Edits to a minibinder against the copper chaperone PCu(A)C

The target was the copper chaperone PCu(A)C from Sphingomonadaceae.

Target sequence: MGVAAMALASCSPPKELSVDGAWVRLGAVTGRPAAAYFTVHGGPTPATLISATTDVAIRSEMHETMDKGGMSTMTPLAKVEIPANTDVAFAPGGRHVMLFDMNSGIKPADRVTLTFAFADGTRIINNATVVAAGTPVGK

Starting binder sequence: MSLRQRRENLLILKKDLPEFMKAKTKAELRPLIKKAMPGLSPKEEDIMVEVGWVFVQLAREYGMKYVIDLLDFFIDEADAEQ

The predicted pose of the binder on its target:
């Protein structure tokens, strides 16, 4: 049933709720907020992301950036809906998790743990790679 | 709006936020924006009034420190795009 059936059907396993691609960009100066970015992959049923936290920051908040004619504003998000079978990105220029008062010992290339909590009580834990302020997207 | 202009506008928003918070309406904010950012085109002025109003409202709800952190985040993002 298992391996042979998947090989013959060339099927992918059902997509489970997951998070990957996590990284953190530091603020330019100690004391400035950092930002976490990642992708949430929706599983077979809708989910609601209610927080993303880390033990190396005092506080975290989800935000959405909005462009207004080349300028940006942002709005806090209490929750982010994850439709079934849908990827929801937290990427520069869009949604992010702002990390306030990062531990000053965290340096580029360090890894930090992010904990993603969902409304149904599910918790997902990922390691995120820390990058320096000014690091472009995808580098 | 250029990256350089965007960064400059963010710095002015950060510096002058206390003054902008004197405005009780978007209409009252416009002359304050015009004074702080002379030389904006009419379209740019409209944009900065809208943006400034968002930050003023956030500062009223969450406090000045919160908005300063948001503005610093955007300044750092603008520098990352260069």
């Amino acid at each position: 049933m298992g391996v042979a059936a998947m090989a013959l059907a060339s099927c992918s396993p059902p997509k489970e709720l997951s998070v990957d691609g996590a990284w953190v960009r530091l603020g330019a100066v100690t004391g400035r907020p950092a930002a976490a970015y990642f992708t949430v992959h929706g599983g077979p049923t809708p989910a609601t992301l209610i927080s993303a936290t880390t033990d190396v920051a005092i506080r975290s908040e989800m935000h959405e950036t909005m462009d207004k004619g080349g300028m940006s504003t942002m709005t806090p998000l209490a929750k982010v809906e994850i439709p079934a079978n849908t990827d929801v990105a937290f990427a520069p220029g869009g949604r992010h998790v702002m990390l306030f008062d990062m531990n000053s010992g965290i340096k580029p290339a360090d890894r930090v743990t992010l904990t993603f909590a969902f409304a149904d009580g599910t918790r997902i834990i990922n390691n995120a790679t820390v990058v320096a302020a000014g690091t472009p997207v995808g580098k | 709006m250029s990256l350089r202009q965007r960064r400059e506008n963010l710095l002015i928003l950060k510096k002058d936020l206390p003054e902008f918070m004197k405005a009780k309406t978007k209409a009252e904010l416009r002359p304050l924006i015009k004074k702080a950012m002379p030389g904006l085109s009419p379209k740019e002025e409209d944009i900065m009034v809208e943006v400034g109003w968002v930050f003023v409202q956030l500062a009223r709800e969450y406090g000045m420190k919160y908005v300063i952190d948001l503005l610093d985040f955007f300044i750092d993002e603008a520098d990352a795009e260069q």

All structures and binding outcomes described here were computed, and none was measured.

1. Phe74→Met + Glu77→Met. In binder helix 4, Phe74 lay against target Thr65, Ser72, Thr73 and Met74, while Glu77 formed a salt bridge with target Arg25 and a hydrogen bond with target Tyr37. The pair was predicted to diminish binding, so the starting design remained the incumbent. The methionine at 74 reached only target Ser72 and Met74, and the one at 77 touched Arg25 without either polar bond. Either loss could have been responsible.

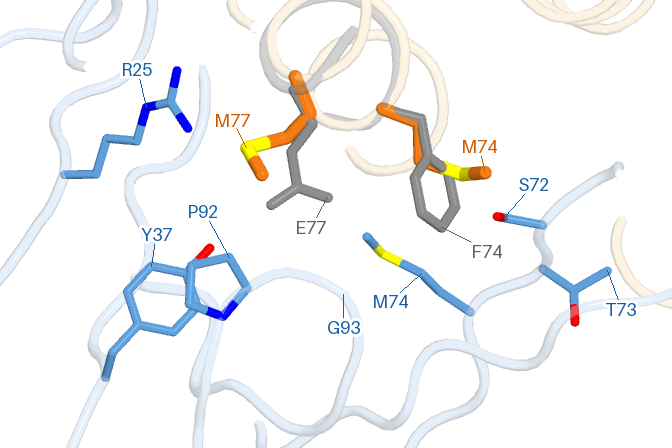
Phe74→Met + Glu77→Met, with old side chains in gray, new ones in orange, and target residues including Arg25, Tyr37, Ser72 and Met74 in blue. The close-ups each come from a single predicted structure, whose polar contacts are dashed; the text goes by what most predictions agree on, which may be fewer bonds.

2. Tyr62→Ala. This tyrosine in binder helix 3 rested on target Pro76. The modelled interaction got stronger, and the edit was carried forward. Alanine made no lasting target contact, while binder Ala80 gained one with target Arg25. The ring was evidently dispensable, though the contacts did not clearly explain the gain.

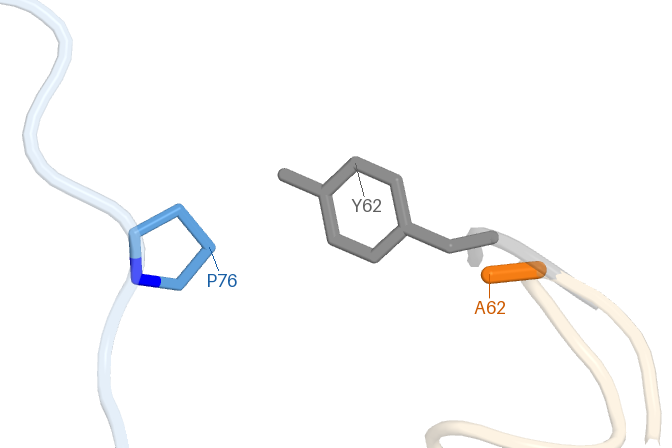
Tyr62→Ala beside target Pro76.

3. Phe55→Asn + Phe73→Leu. Binder Phe55, in helix 3, touched target Thr73, and binder Phe73, in helix 4, sat among target Ala35, Met74, His96 and Met98. The predicted effect was strongly negative, and the incumbent stayed. Asn55 had no stable contact, Leu73 kept the same neighbours, and binder Glu77 lost its salt bridge to target Arg25. Removing aromatic surface probably loosened the fit, but neither edit could be singled out.

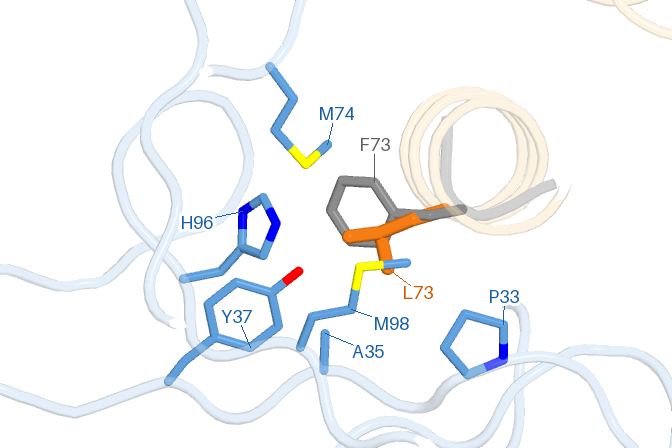
Phe73→Leu among target Ala35, Met74, His96 and Met98.

4. Leu11→Glu + Phe55→Tyr. Leu11, in binder helix 1, had no regular target partner, and Phe55 leaned on target Thr73. Together the edits were predicted to boost binding, and both entered the incumbent. Glu11 also stayed clear of the target, whereas Tyr55 kept the Thr73 contact and hydrogen-bonded to the backbone of target Ser72. A hydroxyl added to a ring already in place was the likelier cause, although it was not tested alone.

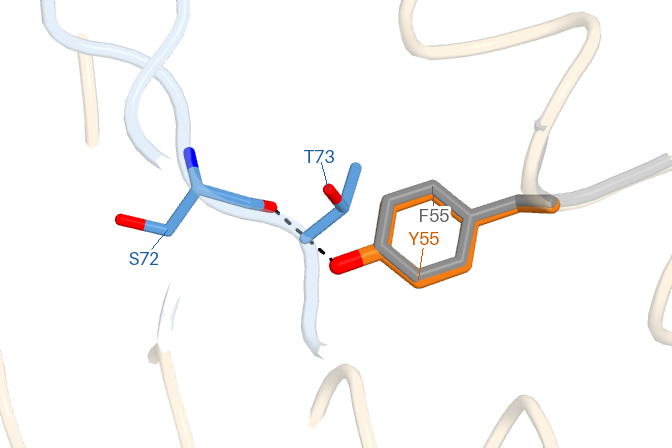
Phe55→Tyr next to target Ser72 and Thr73.

5. Asp69→Thr. In binder helix 4, Asp69 lay against target Pro33 and Phe100. The modelled interaction got weaker, and the edit was dropped. Threonine touched the same residues, but binder Tyr66 no longer rested against target Glu61. A side chain that branches near the backbone suits helices poorly and may have disturbed this neighbour.

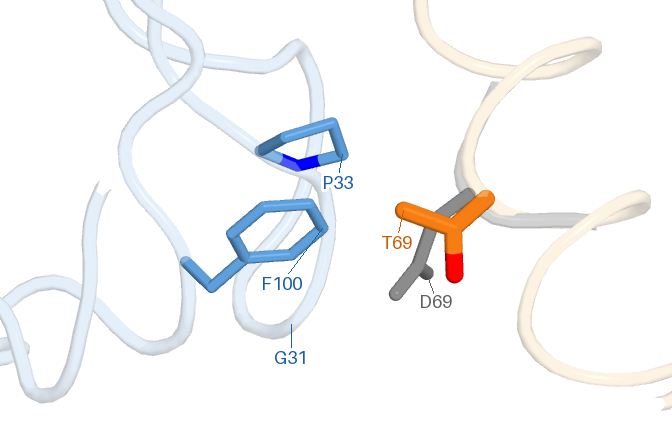
Asp69→Thr with target Gly31, Pro33 and Phe100.

6. Val54→Pro + Tyr66→Phe. Val54, in binder helix 3, touched target Thr73. Tyr66, in helix 4, hydrogen-bonded to target Glu61 and His63 and lay against Glu61 and Phe100. Predicted binding diminished sharply, leaving the incumbent in place. The binder could not be placed reliably on the target, so its new contacts were unknown. Proline may have distorted the helix, and phenylalanine lacked the hydroxyl for those hydrogen bonds; either might have sufficed.

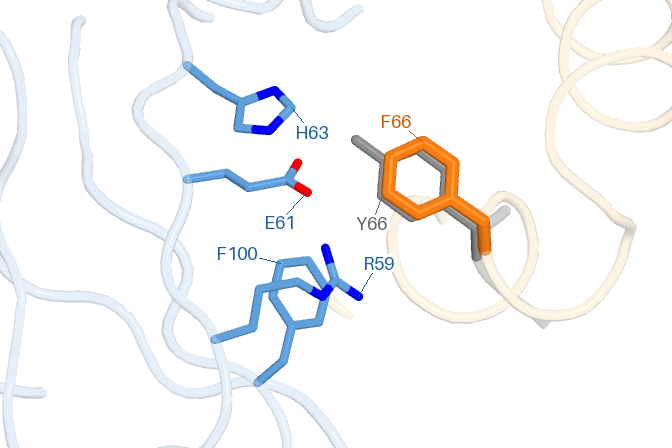
Tyr66→Phe with target Arg59, Glu61, His63 and Phe100.

7. Phe74→Ile. The binder's ring spanned the target strand residues Thr65, Ser72, Thr73 and Met74. The edit had a negative predicted effect and was not kept. Isoleucine lost Thr65 and Thr73, as methionine had in round 1, which suggested that this patch needed a broad, flat side chain. Gains elsewhere, including a salt bridge from binder Glu81 to target Arg25, did not compensate.

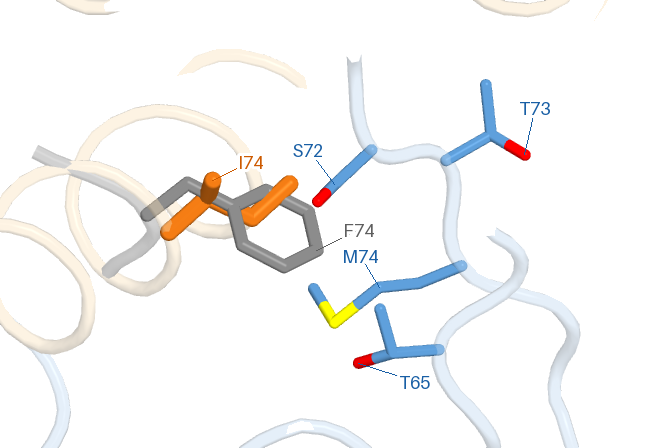
Phe74→Ile against target Thr65, Ser72, Thr73 and Met74.

8. Tyr55→Leu. The binder's tyrosine touched target Thr73 and bonded to the backbone of target Ser72. With leucine the modelled interaction got weaker, so tyrosine stayed. Leu55 held neither contact, and binder Met1 and Asn9 came away from target Met71, although binder Glu81 gained partners including target Arg25. Like asparagine earlier, leucine seemed too short to reach the strand that the aromatic rings had met.

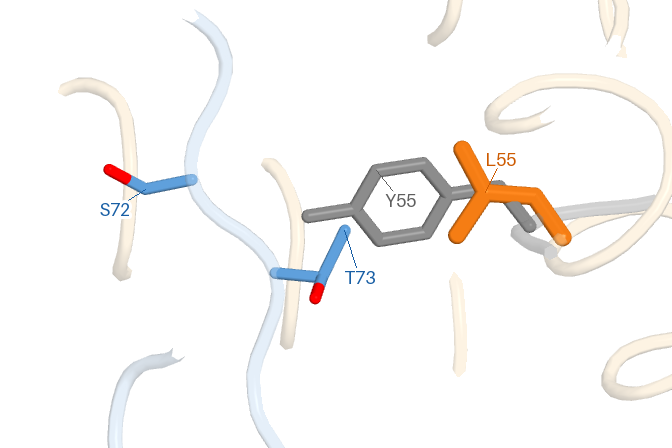
Tyr55→Leu near target Ser72 and Thr73.

9. Ile47→Pro. Ile47, in binder helix 3, contacted target Gly69 and Met71. Predicted binding was about unchanged, and the incumbent was retained. Proline kept only Gly69, and binder Val51 lost touch with target Lys68. Those contacts apparently mattered little, perhaps because several other binder residues also covered Met71.

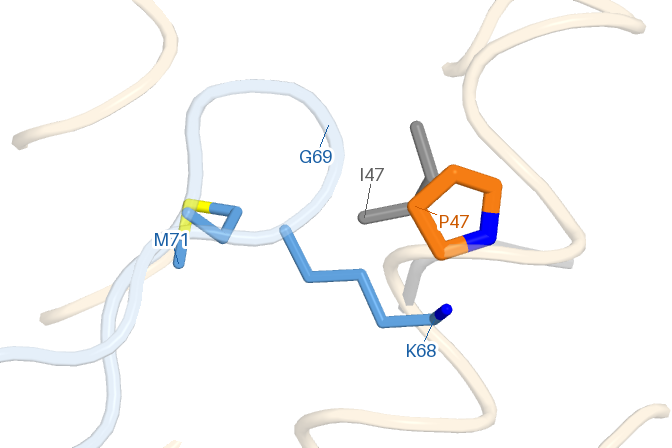
Ile47→Pro beside target Lys68, Gly69 and Met71.

10. Ala80→Lys. Near the end of binder helix 4, Ala80 sat against target Arg25 and Gly134. The edit was predicted to diminish binding greatly and was discarded. Lysine touched target Gly134 and Val137 but not Arg25, and binder Tyr66 lost its close fit against target Glu61. A long, positive side chain was probably ill suited to a tight spot beside an arginine.

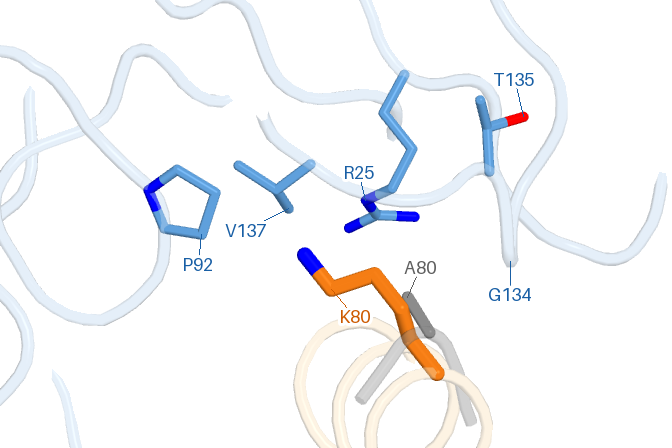
Ala80→Lys with target Arg25, Gly134 and Val137.

11. Phe74→Trp. Binder Phe74 covered target Thr65, Ser72, Thr73 and Met74. The predicted effect was roughly neutral, and the incumbent kept phenylalanine. Tryptophan preserved all these contacts, unlike methionine or isoleucine. This supported the need for an aromatic face, with no evident benefit from a larger one.

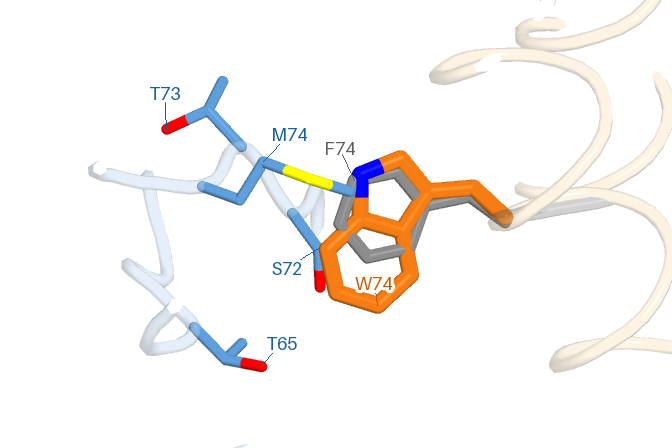
Phe74→Trp against target Thr65, Ser72, Thr73 and Met74.

12. Ile47→Trp + Asp69→Thr. Binder Ile47 touched target Gly69 and Met71, and binder Asp69 touched target Pro33 and Phe100. The modelled interaction got much weaker, and neither edit was kept. Trp47 met target Lys68 and Gly69, binder Val51 lost Lys68, and Thr69 kept the aspartate's partners. Asp69→Thr alone had cost less in round 5, so tryptophan appeared to add harm. Its bulk was a likelier reason than the loss of Met71, which had been tolerated with proline.

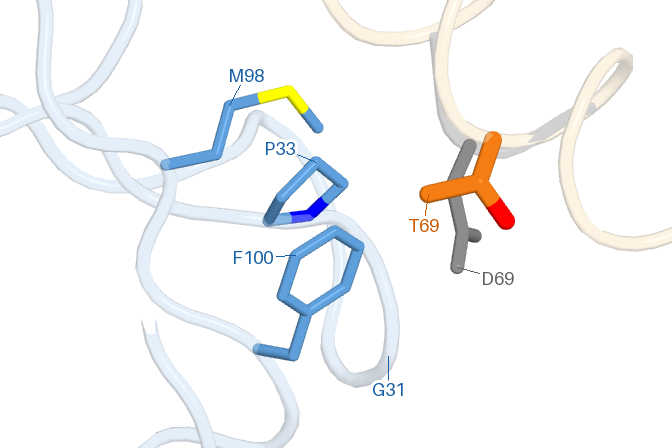
Asp69→Thr near target Pro33, Met98 and Phe100.

13. Leu58→Gln. Leu58, in binder helix 3, had no persistent contact with the target. The predicted effect was positive, and this design became the incumbent. Glutamine hydrogen-bonded to the backbone of target Met74, while binder Val51 lost its contact with target Lys68. The amide probably satisfied an exposed backbone group on the strand, which leucine could not do.

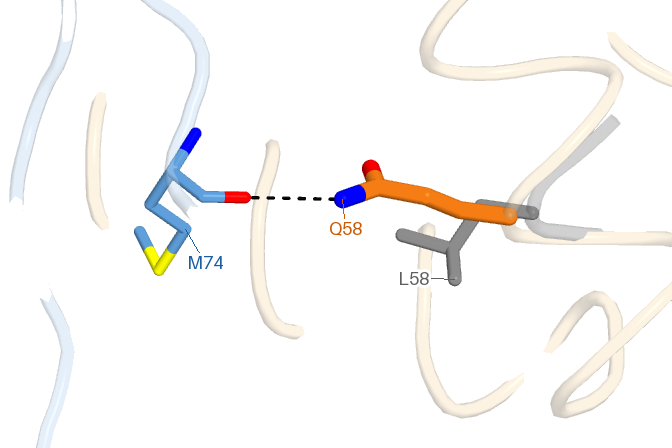
Leu58→Gln beside target Met74.

14. Asp76→Tyr. In binder helix 4, Asp76 formed a salt bridge with target Arg32 and lay against target Ala28, bonding to its backbone. The predicted effect was large and negative, so aspartate stayed. Tyrosine touched target Ala28 and Ala133 and bonded to the backbone of Ala133 and Gly134, but both original polar links were gone. The new bonds apparently could not replace a short acid matched to that positively charged loop.

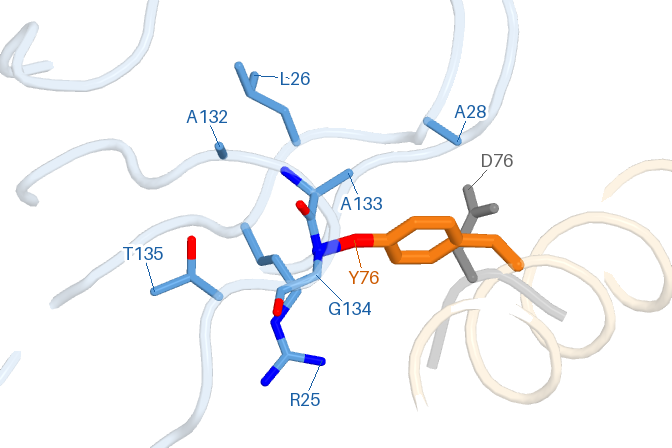
Asp76→Tyr with target Ala28, Ala133 and Gly134.

15. Leu70→Met. Leu70, in binder helix 4, rested on target Met74. The modelled interaction was about as strong as before, and the incumbent stood. Methionine made the same contact, suggesting that one medium-sized hydrophobic side chain could stand in for the other.

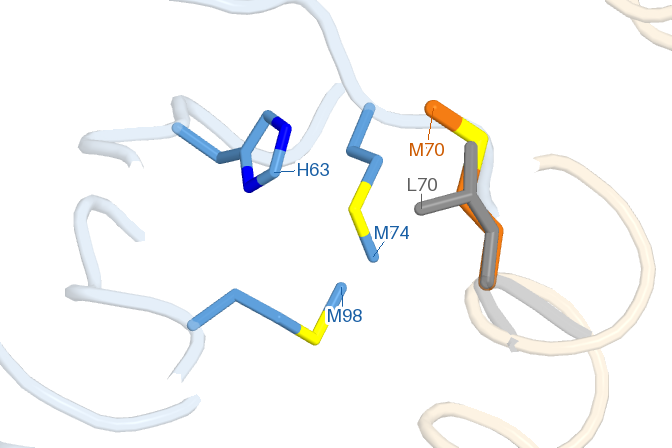
Leu70→Met among target His63, Met74 and Met98.

16. Tyr66→Ala. The binder's tyrosine hydrogen-bonded to target Glu61 and His63 and pressed against Glu61 and Phe100. Alanine was predicted to diminish binding severely and was not adopted. It had no lasting target contact, and a new contact between binder Leu70 and target Met98 did not make up for this. Tyr66 appeared to be an anchor, though this round did not separate the roles of ring and hydroxyl.

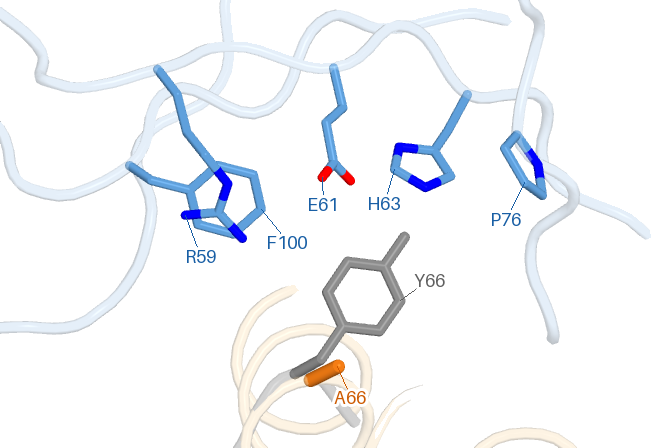
Tyr66→Ala with target Glu61, His63 and Phe100.

17. Leu70→His. The binder's leucine lay against target Met74. The modelled interaction became far weaker, and the edit was rejected. Histidine touched target Met74 and Met98, but binder Tyr66 lost its hydrogen bonds to target Glu61 and His63 and its contact with Phe100. A rigid, polar ring probably displaced that anchor, one helical turn away, where flexible methionine had fitted.

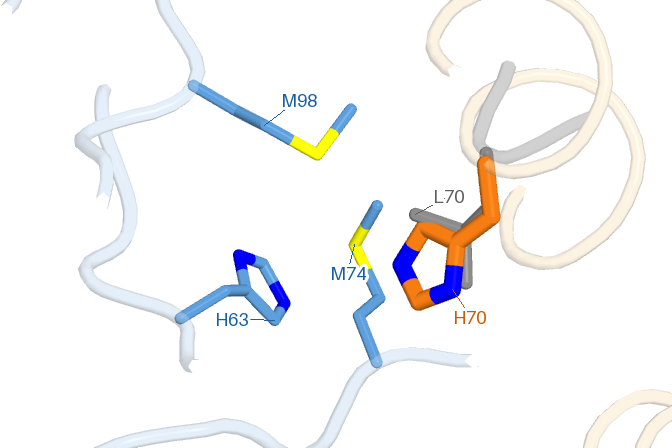
Leu70→His among target His63, Met74 and Met98.

The best design was the incumbent from round 13, carrying Leu11→Glu + Phe55→Tyr + Leu58→Gln + Tyr62→Ala. It was predicted to bind far more strongly than the starting design, and its interface was modelled with confidence.

Final binder sequence: MSLRQRRENLEILKKDLPEFMKAKTKAELRPLIKKAMPGLSPKEEDIMVEVGWVYVQQAREAGMKYVIDLLDFFIDEADAEQ

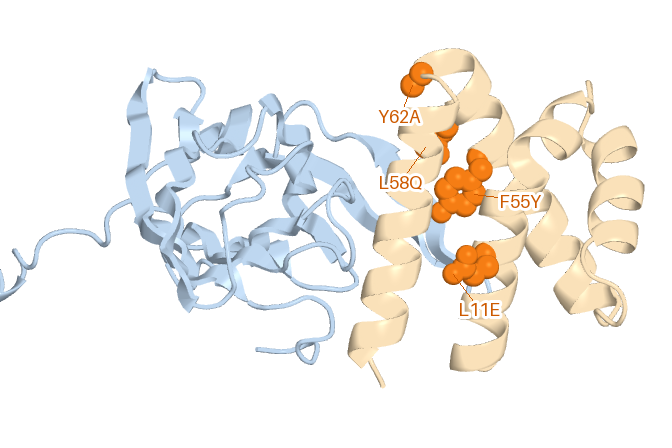
The whole final complex, with the target in pale blue, the binder in pale orange and the side chains that differ from the start as orange spheres.

The predictions favored a binder anchored through helix 4. They called for tyrosine at 66 to bond with target Glu61 and His63, an aromatic ring at 74 over target Thr65 and Ser72 to Met74, and aspartate at 76 facing target Arg32 and the Ala28 backbone. Around these they preferred aspartate to threonine at 69, leucine or methionine at 70, and a small residue at 80. Binder Phe73 occupied the patch around target His96 and Met98, but was never edited alone.

On helix 3, the predictions favored side chains able to hydrogen-bond to the target's strand backbone, tyrosine at 55 and glutamine at 58, along with alanine over tyrosine at 62. They argued against losing the ring at 55, 66 or 74, replacing the acid at 76 with tyrosine, and placing histidine at 70, lysine at 80 or, probably, a bulky residue at 47. New contacts did not raise predicted binding when they came at the expense of an anchor.